# Reshaping a Minibinder Against a RelE/ParE Toxin, One Mutant at a Time

The target is a RelE/ParE family toxin of a type II toxin-antitoxin system from Nitratireductor.

Target sequence: MALKVKFESADEFKLAWADYGLSEDALSLLKRNIARNPVIGKASKNDPQIRRCRFRQHVVAYTVLDTNLDKGEVVIWLLNVTPAQEPQSALGRWSRRALAGAAWVMRFRRGDLPGDDDDE

Starting binder, our first template: MAKFELMKYVYTMAENEFGKDPKNKKYLKRMEKLIDEFEAAGDDEKKQKEVIAEFMEVFYALAKENDAQSLQMFAKNVMRQLGIPQ

Predicted starting complex, target first:
């Protein structure tokens, strides 16, 4: 009888994480911090589905909206990351874009869309 | 299937987000009691369903009381997957 916290990464997050040269060890630590306390980041007033947390010298946007209770999973989507010293308006824009993509993926995986995507 | 562990995880979220404000104490105490009731129900599926439904409704009310829209949306999603009427 176990609950799992599963992480998904939007394409935007993966690209930004790599572009900033952040390591896989850093990613593992980020995931542990969020899984231990999924409300460690603060919710955005303009995008209430999105939380932002400081991680070292960056800010990470993520969401804790998705579950798969049949598998006992709480699903956290990592949406984007940006340096903390930069203006955060772009993080908001790109995180909203990433969330839209994540929502599509969540619907697709649940079978809410036609199952075969021909854009291989 | 992991309903008991889900309730404990949600309680931890609620305590971390809302636990410093004394106005929220009654909600958190009720949630904690409902976790105990879920465990005490054993294999009684009808009682389990009743308890987790009230638990999620209390959590939703707590999130709403604090204008915490992200957790309101999370609670609605969980209740939908559990078949709990809105």
């Amino acid at each position: 009888m176990a609950l799992k916290v599963k992480f998904e990464s939007a394409d935007e997050f993966k690209l930004a994480w790599a572009d900033y040269g952040l390591s896989e060890d850093a990613l593992s630590l980020l995931k542990r911090n969020i899984a231990r306390n999924p409300v460690i980041g603060k919710a955005s007033k303009n995008d209430p589905q999105i939380r932002r947390c400081r991680f070292r010298q960056h800010v990470v946007a993520y969401t804790v909206l998705d579950t798969n209770l049949d598998k006992g999973e709480v699903v956290i989507w990592l949406l984007n990351v940006t340096p903390a010293q930069e203006p955060q308006s772009a993080l908001g824009r790109w995180s909203r874009r990433a969330l839209a993509g994540a929502a599509w993926v969540m619907r697709f995986r649940r079978g809410d869309l036609p199952g075969d995507d021909d854009d291989e | 299937m992991a309903k008991f562990e889900l309730m404990k995880y949600v309680y931890t979220m609620a305590e971390n987000e809302f636990g410093k404000d004394p106005k929220n104490k009654k909600y958190l105490k009720r949630m904690e009691k409902l976790i105990d009731e879920f465990e005490a129900a054993g294999d009684d599926e009808k009682k389990q369903k009743e308890v987790i439904a009230e638990f999620m409704e209390v959590f939703y009310a707590l999130a709403k009381e604090n204008d915490a829209q992200s957790l309101q949306m999370f609670a609605k999603n969980v209740m939908r997957q559990l078949g709990i009427p809105q």

Nothing you will see here has been made or tested at the bench: the structures are computed, and so is every judgement about binding.

## 1. M1->L/N77->S/L82->D

Our first mutant carries three mutations, M1->L in the binder's leading loop and N77->S and L82->D in helix 4, and it ranks far worse than the template. In the template, N77 uses its side chain to hydrogen-bond the backbone of the target's L65, while L82 rests against the target's L69. The binder's M1 makes only marginal contact. For the mutant, the model does not settle on a reliable way of docking, so there are no new contacts to compare. A likely contributor is L82->D, which sets a charged group where a greasy one met a greasy target residue. With three mutations together, though, the blame can't be assigned. The template stays as it is.

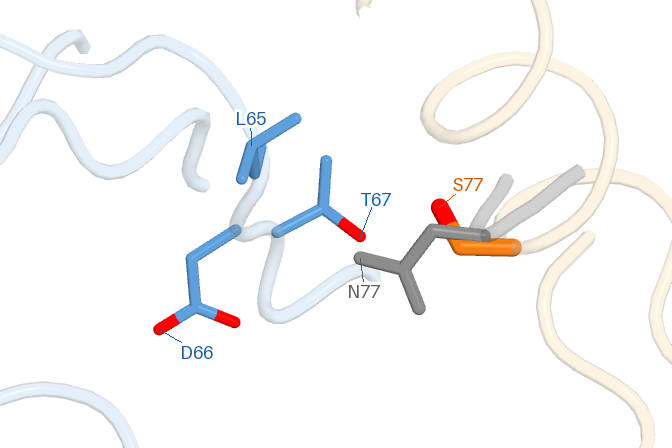
Close-up of N77->S, laid onto the template's pose, with the target's L65, D66 and T67; the old side chain is gray, the new one orange and the target's residues blue. Each close-up shows one of several predicted models, with close polar atoms joined by dashes; the text follows the consensus of the predictions, so the two can differ.

## 2. E17->M/M73->A/F74->T

Next come E17->M in helix 1 and M73->A/F74->T in helix 4. This mutant, too, is predicted to bind far worse. In the template, E17 forms a salt bridge with the target's R51 and also touches V39. M73 leans on the target's L65, and F74 fills a greasy patch made by the target's V64, L65, T67 and V74. After the mutations, no dependable docked arrangement emerges. Swapping F74 for the small, polar threonine probably gives up much of that greasy contact, but the other two mutations also alter interface residues. We keep the template.

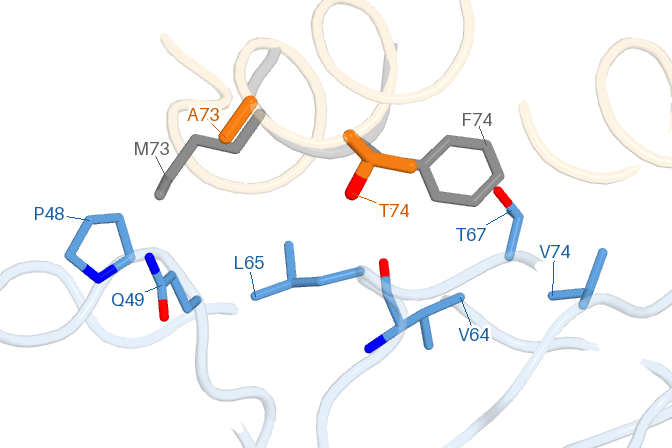
Close-up of F74->T and M73->A, laid onto the template's pose, with the target's P48, Q49, V64, L65, T67 and V74.

## 3. Y9->Q/Q69->F/L71->Y/F74->L

Here helix 1 receives Y9->Q, and helix 4 receives Q69->F, L71->Y and F74->L. The mutant ranks far worse than the template. Look at what Y9 does beforehand: its ring lies against the target's L3, V5, P38 and V74, and its side chain hydrogen-bonds the backbone of the target's A35. Q69 sits on the target's P48, L71 on V39, and F74 on the patch we have just met. The mutant's binding pose can't be trusted. My inference is that glutamine, polar and without a ring, suits Y9's greasy surroundings poorly. The trial does not separate that from the other three mutations, and the template is unchanged.

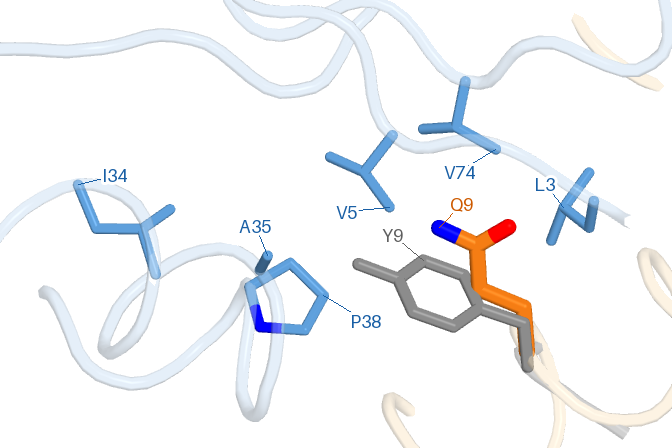
Close-up of Y9->Q, laid onto the template's pose, with the target's L3, V5, I34, A35, P38 and V74.

## 4. V78->I

Now a single mutation, V78->I in helix 4. It ranks better, and the mutant becomes the new template. Before the change, V78 only grazes the target's T67 and L69. Afterwards, I78 packs properly against T67. Isoleucine is like valine with a little more hydrocarbon, and that extra reach probably accounts for the firmer contact. Because nothing else changed, the predicted gain belongs to this mutation. From here on, the template has I78.

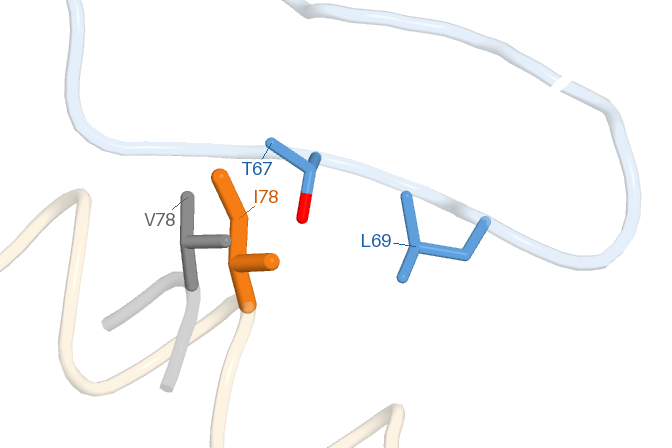
Close-up of V78->I, with the target's T67 and L69.

## 5. A2->V/E15->K/S70->D

This mutant combines A2->V and E15->K in helix 1 with S70->D in helix 4, and it is predicted to bind far worse than the template. The old contacts are modest. The binder's A2 just brushes the target's M1 and G72, E15 has no steady contact with the target, and S70 rests on the target's Q49. None of this looks like a loss large enough to undo the interface, yet the model finds no docking it can stand behind. The contacts don't explain the result, and the three mutations can't be told apart here. The template keeps A2, E15 and S70.

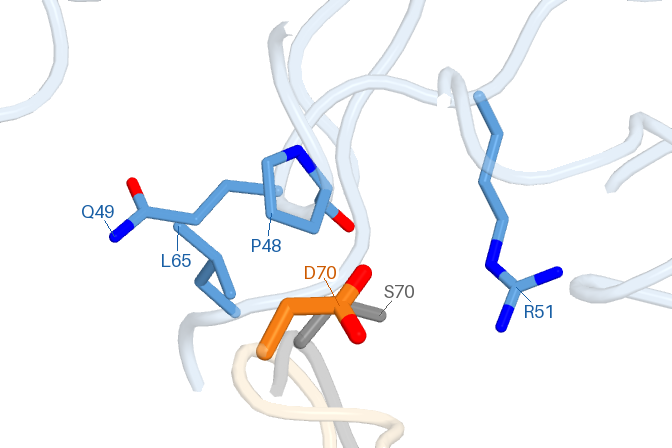
Close-up of S70->D, laid onto the template's pose, with the target's P48, Q49, R51 and L65.

## 6. A2->G/S70->T/L71->I/Q81->V

Four mutations this time: A2->G in helix 1, then S70->T, L71->I and Q81->V in helix 4. The mutant ranks far worse. Q81 is the busiest of the four residues in the template. Its side chain hydrogen-bonds the backbone of the target's T67 and L69 as well as the T67 side chain, and it also packs on L69. L71 covers the target's V39, while A2 and S70 contribute less. No trustworthy pose survives the mutations. Valine's side chain cannot hydrogen-bond, so Q81->V would surrender all of those bonds, a plausible part of the damage. How much the other three add is unknown, and the template is retained.

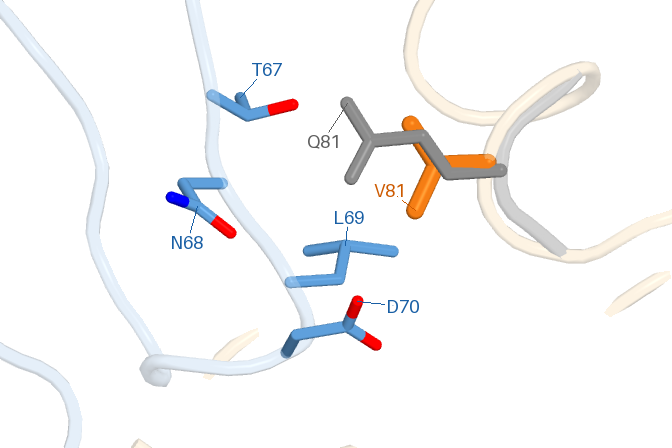
Close-up of Q81->V, laid onto the template's pose, with the target's T67, N68, L69 and D70.

## 7. Y9->W/M73->A/R80->K

We return to Y9 in helix 1, now as Y9->W, joined by M73->A and R80->K in helix 4. Against the template, the mutant is predicted to bind far worse. Y9 still holds its greasy pocket and its bond to the backbone of the target's A35. M73 now touches the target's Q49 as well as L65. R80 packs on the target's R110 despite their like charges, and lysine would keep that charge. The modelled mutant has no firm binding pose. Tryptophan stays aromatic but is bulkier than tyrosine, so it may simply not fit, although M73->A also trims a contact residue. The template does not change.

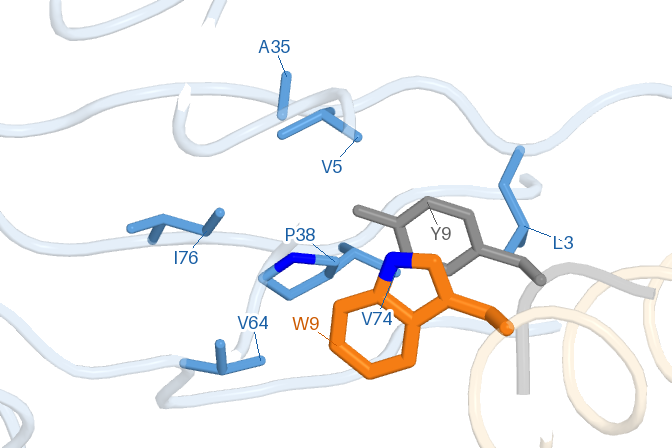
Close-up of Y9->W, with the target's L3, V5, A35, P38, V64, V74 and I76.

## 8. Y9->R/E17->M/Q81->E/L82->Y

In this mutant, helix 1 carries Y9->R and E17->M, and helix 4 carries Q81->E and L82->Y. It ranks far worse than the template. All four residues work at the interface: Y9 in its greasy pocket, E17 in the salt bridge with the target's R51, Q81 in hydrogen bonds around the target's T67 and L69, and L82 against L69. Once they are replaced, the prediction no longer commits to a bound arrangement. Y9->R is an obvious suspect, since it brings a positive charge among largely greasy target residues. Still, four altered contacts leave the cause shared. The template carries on.

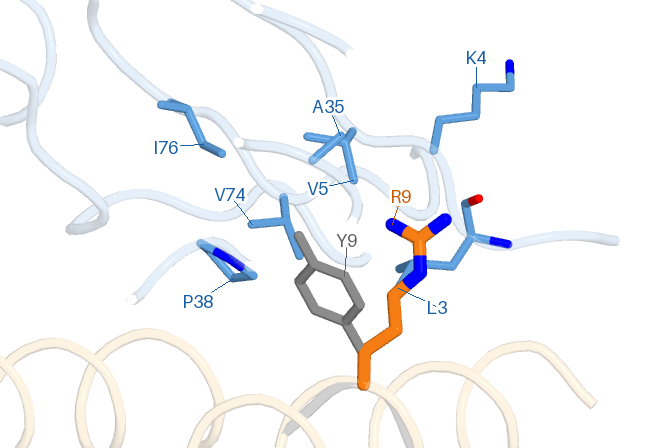
Close-up of Y9->R, laid onto the template's pose, with the target's L3, K4, V5, A35, P38, V74 and I76.

## 9. A2->V/I52->L/S70->D

A2->V in helix 1 and S70->D in helix 4 are back, this time with I52->L in helix 3. The mutant ranks better and becomes the template. V2 now packs on the target's M1 and G72, which A2 only brushed. D70 keeps the contact with the target's Q49 and adds a salt bridge with R51, as opposite charges would allow. E5, though not mutated, gains contact with the target's A2 and hydrogen-bonds the backbone of L3. Residue 52 has no steady target contact before or after.

Compare trial 5, which shared A2->V and S70->D but had E15->K instead of I52->L. Those two shared mutations are evidently acceptable in one setting, but neither trial says what each is worth alone. The new template has V2, L52 and D70.

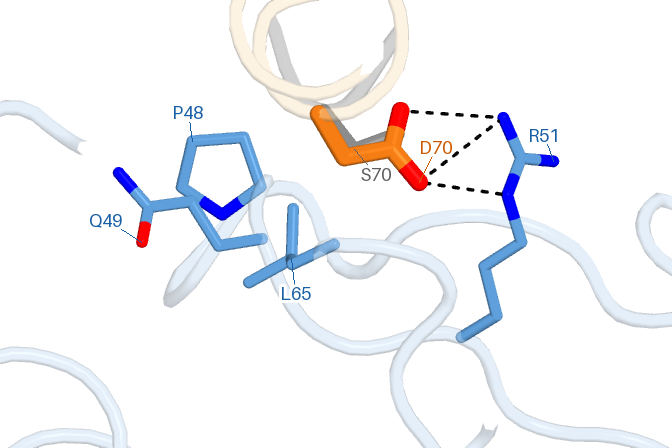
Close-up of S70->D, with the target's P48, Q49, R51 and L65.

## 10. Y9->L/M13->Y/E17->D/F74->I

Helix 1 takes Y9->L, M13->Y and E17->D, while helix 4 takes F74->I. This mutant is predicted to bind far worse than the template. M13 sits against the target's P38, next to the territory of Y9, and the jobs of E17 and F74 are as before. The model offers no convincing pose for the mutant. Leucine is greasy enough for Y9's surroundings, but it lacks both the ring and the hydroxyl, which may be costly. E17->D keeps the negative charge on a shorter side chain, and its separate effect is hidden by the company it keeps. The template remains in place.

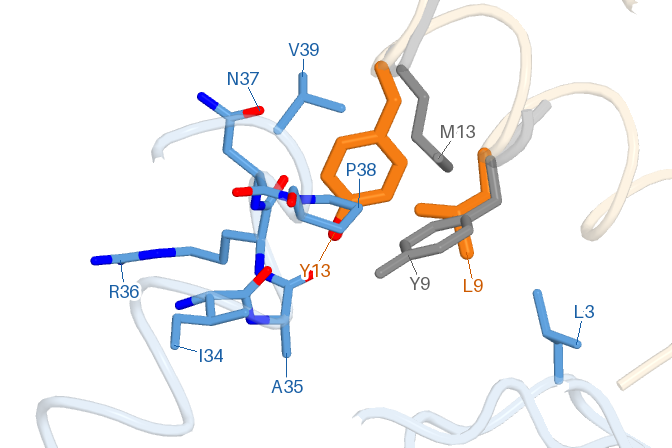
Close-up of Y9->L and M13->Y, laid onto the template's pose, with the target's L3, I34, A35, R36, N37, P38 and V39.

## 11. E5->N/E17->Q/L71->Y

The mutations are E5->N and E17->Q in helix 1 and L71->Y in helix 4, and the mutant ranks far worse. E5 holds the contacts it gained in trial 9: it packs on the target's A2 and L3, and its side chain hydrogen-bonds the backbone of L3. E17 is salt-bridged to the target's R51, and L71 covers V39. With the mutations in, the docking becomes unreliable. Glutamine is close to glutamate in size but carries no charge, so E17->Q would lose the salt bridge, probably at some cost. The trial can't say whether that alone would be enough. We go on with the same template.

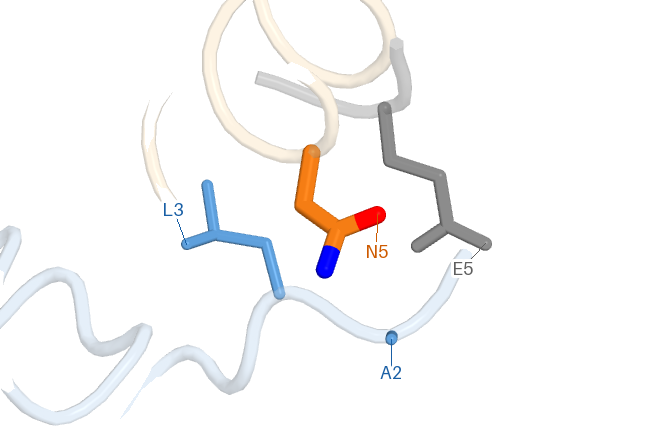
Close-up of E5->N, with the target's A2 and L3.

## 12. E5->R/M13->Y/E17->L/L71->N

A related set follows: E5->R, M13->Y and E17->L in helix 1, with L71->N in helix 4. The computed ranking again puts the mutant far below the template. The template's contacts here are those of E5 with the target's A2 and L3, M13 with P38, E17 with R51 and V39, and L71 with V39. None can be followed into the mutant, whose bound pose is unresolved. Leucine might still touch the greasy V39, but it cannot pair with the positive R51, and that is a reasonable partial explanation. Three other contact residues changed at the same time. The template holds.

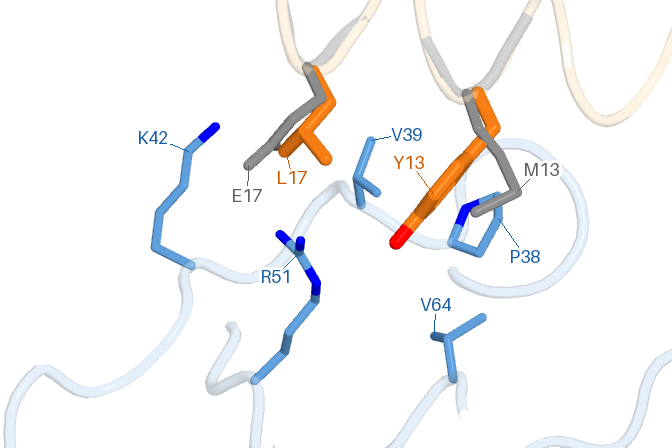
Close-up of M13->Y and E17->L, laid onto the template's pose, with the target's P38, V39, K42, R51 and V64.

## 13. I78->F

Another single mutation, at a position we know: I78->F in helix 4. The mutant is predicted to bind far worse than the template. I78 packs on the target's T67, the contact that arrived with V78->I. Phenylalanine is greasy too, so polarity is not the issue. More likely the ring is too bulky for the space, and the model no longer finds a secure pose. Since this mutation stands alone, the predicted loss is its own. A little more bulk than valine helped here; a whole ring does not. The template keeps I78.

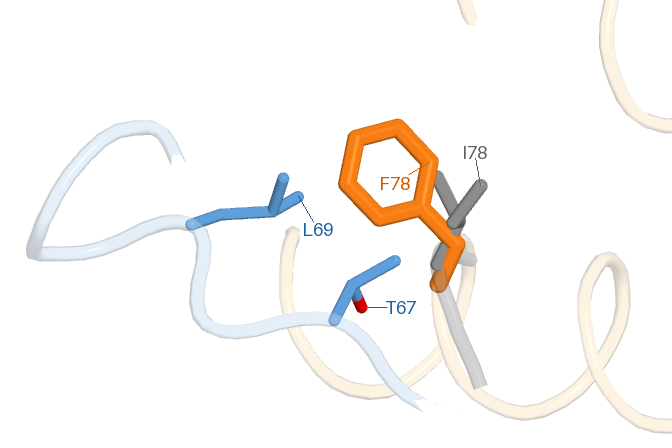
Close-up of I78->F, laid onto the template's pose, with the target's T67 and L69.

## 14. L6->F/F74->M/N77->R/Q81->E

L6->F in helix 1 joins F74->M, N77->R and Q81->E in helix 4, and the mutant ranks far worse. L6 packs on the target's L69. In this template, N77 hydrogen-bonds the target's D66 and T67, and Q81 keeps its network around T67 and L69. F74 still fills its greasy patch. No credible docking comes out for the mutant. Arginine is much larger than asparagine, so N77->R may crowd a spot where a compact polar side chain was working. That is only one candidate among four, and the template is left alone.

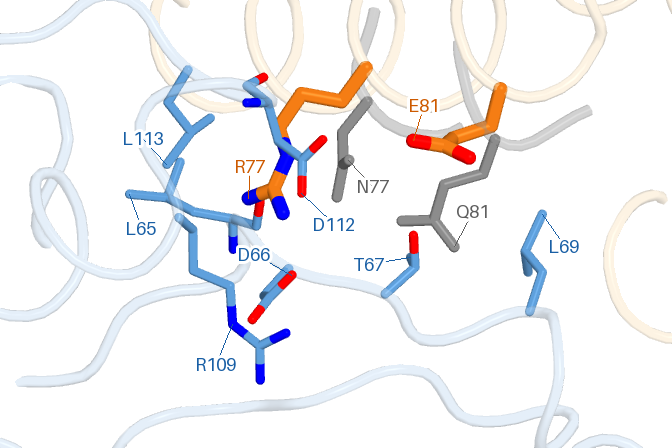
Close-up of Q81->E and N77->R, laid onto the template's pose, with the target's L65, D66, T67, L69, R109, D112 and L113.

## 15. V2->A/Y9->F/E15->K/Q69->G

This mutant has V2->A, Y9->F and E15->K in helix 1 and Q69->G in helix 4. It ranks worse than the template, though not by the wide margin of many others, and it keeps a pose we can inspect. F9 still packs on the target's L3, V5, P38 and V74, but the hydrogen bond to the backbone of A35 is gone. Phenylalanine has no hydroxyl, which likely explains that missing bond. A2 falls back to grazing the target's M1, G69 barely reaches P48, and E5 loses its contact with the target's A2 and its bond to the backbone of L3. K15, like E15, touches nothing steadily. The decline belongs to the group, and the template stands.

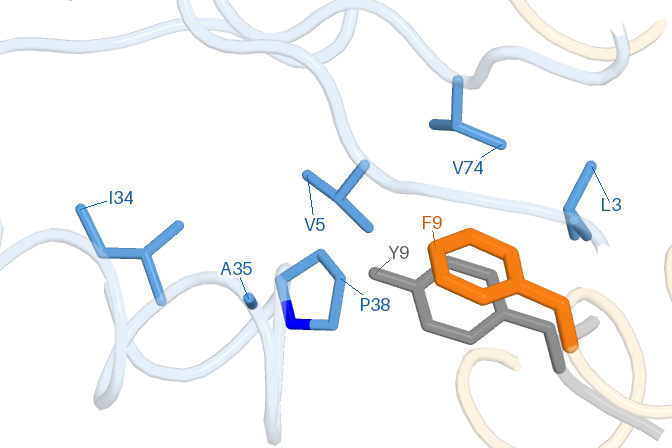
Close-up of Y9->F, with the target's L3, V5, I34, A35, P38 and V74.

## 16. Q69->S

Q69->S in helix 4 is tested alone, and it ranks about level with the template. Q69 packs on the target's P48, and so does S69. Serine is smaller but evidently still large enough to keep that contact, which fits the flat result. With no predicted advantage, the mutation is not carried forward, and the template retains Q69.

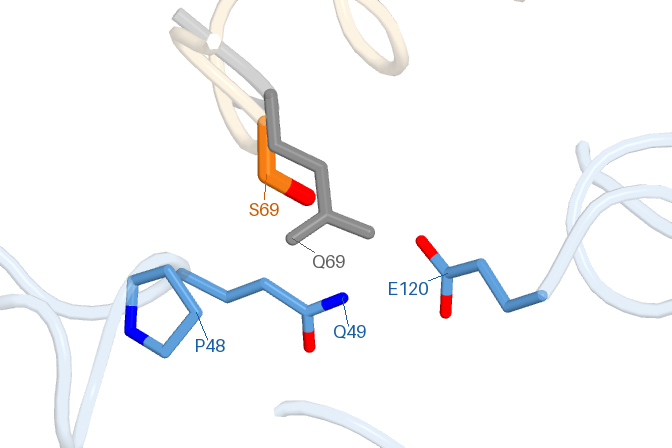
Close-up of Q69->S, with the target's P48, Q49 and E120.

## 17. M1->N/E45->K/E57->Q/K76->Q

These mutations lie mostly away from the target: M1->N in the leading loop, E45->K and E57->Q in helix 3, and K76->Q in helix 4. The mutant ranks better than the template and replaces it. Yet residues 45, 57 and 76 have no steady target contact before or after, and residue 1 only skims the target's M1 in both versions. The one shift is at V2, which trades its contact with the target's M1 for one with L3. That is a thin basis for the improvement, so the contacts leave it largely unexplained, and no single mutation can claim it. The template now includes N1, K45, Q57 and Q76.

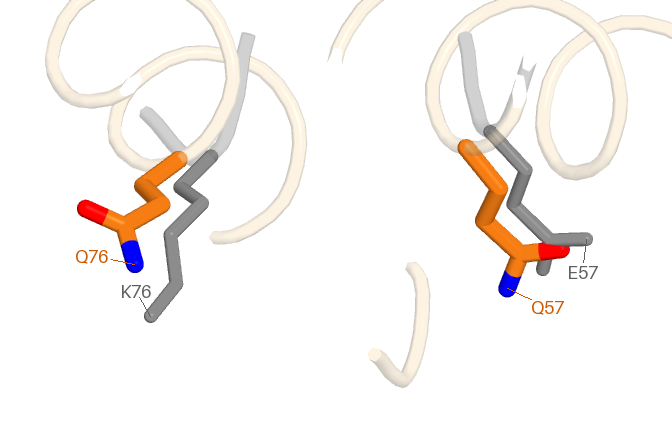
Close-up of K76->Q and E57->Q, with no target residue close enough to be drawn.

## 18. L6->I/N77->R/I78->Y

L6->I in helix 1 is combined with N77->R and I78->Y in helix 4. The mutant is predicted to bind far worse than the template. L6 now packs on the target's L3 and L69, N77 hydrogen-bonds the backbone of L65, and I78 sits on T67. The mutant's pose is too uncertain to read. Tyrosine brings a ring to position 78, where phenylalanine alone already ranked far worse, so bulk is again a fair suspicion. L6->I and N77->R may matter as well. The template is not replaced.

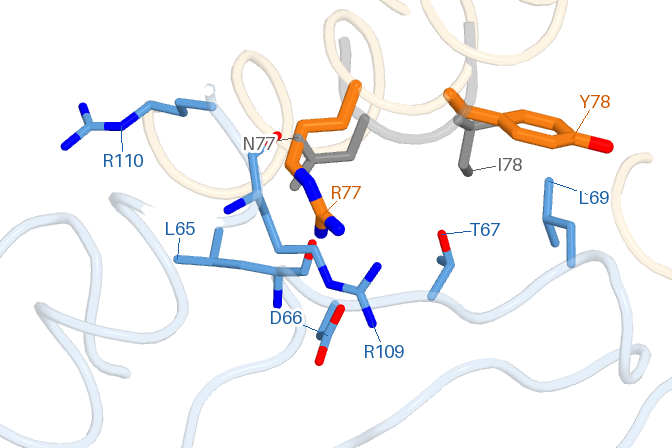
Close-up of N77->R and I78->Y, laid onto the template's pose, with the target's L65, D66, T67, L69, R109 and R110.

## 19. Y9->I/E17->L/I78->L/Q81->N

Helix 1 takes Y9->I and E17->L; helix 4 takes I78->L and Q81->N. The mutant ranks far worse than the template. The contacts at stake are Y9's greasy pocket and its bond to the backbone of the target's A35, E17's salt bridge with R51, I78's packing on T67, and Q81's hydrogen bonds around T67 and L69. The model gives no solid pose in return. Isoleucine at position 9 is greasy but has neither ring nor hydroxyl, a probable weakness. The four mutations remain entangled, and the template survives.

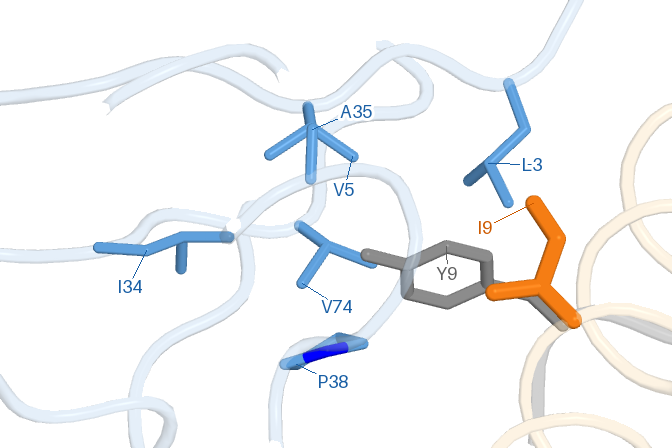
Close-up of Y9->I, laid onto the template's pose, with the target's L3, V5, I34, A35, P38 and V74.

## The final design

The overall best is the template that came out of trial 17. It ranks far better than the starting binder, and its predicted interface is confident. It differs by M1->N, A2->V, E45->K, I52->L, E57->Q, S70->D, K76->Q and V78->I.

Final binder sequence: NVKFELMKYVYTMAENEFGKDPKNKKYLKRMEKLIDEFEAAGDDKKKQKEVLAEFMQVFYALAKENDAQDLQMFAQNIMRQLGIPQ

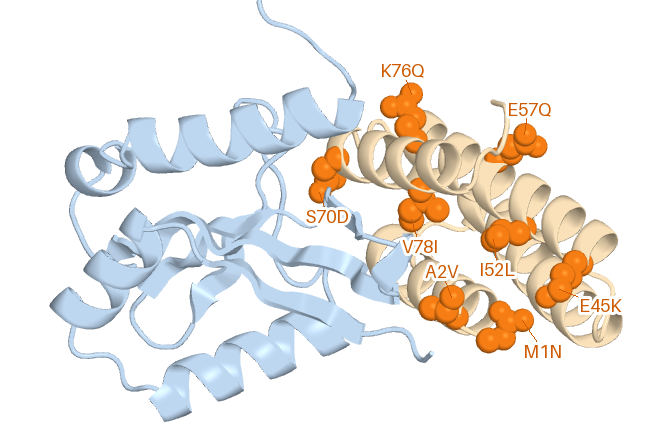
The whole final complex, with the target in pale blue, the binder in pale orange, and the side chains that differ from the start as orange spheres.

## What this target wants from a binder

The predictions favor two binder helices, 1 and 4, sharing the interface.

In helix 1, position 9 wants a tyrosine: a ring for the target's L3, V5, P38 and V74, and a hydroxyl for the backbone of A35. Phenylalanine kept the packing but lost the bond, in a mutant that ranked worse. Glutamine, tryptophan, arginine, leucine and isoleucine all appeared in mutants that ranked far worse, always with other mutations. Position 17 favors glutamate, facing the target's R51. Every replacement, even aspartate, came in a mutant that ranked far worse, but never alone. Glutamate at position 5 and greasy side chains at 6 and 13 also serve the predicted interface, with the same caveat about their replacements.

In helix 4, position 78 gives the clearest lesson, because two mutations were isolated: isoleucine beats valine, and phenylalanine is far worse. Aim for a mid-sized, branched greasy side chain and avoid rings. Position 74 favors phenylalanine on the greasy patch, 71 leucine against V39, and 82 leucine against L69. Positions 77 and 81 favor asparagine and glutamine, whose side chains hydrogen-bond the target around L65, T67 and L69. Their alternatives were tried only in groups, so treat these as preferences, not rules.

Aspartate at 70 can pair with R51, and valine at 2 can add packing, but they improved the ranking only as part of a set, and another set containing both ranked far worse. Position 69 is tolerant: serine did about as well as glutamine.

Finally, mutations away from the interface can shift the ranking for reasons the contacts don't show. The predictions favor protecting the tyrosine, the salt bridges and the hydrogen bonds first, then changing one contact residue at a time.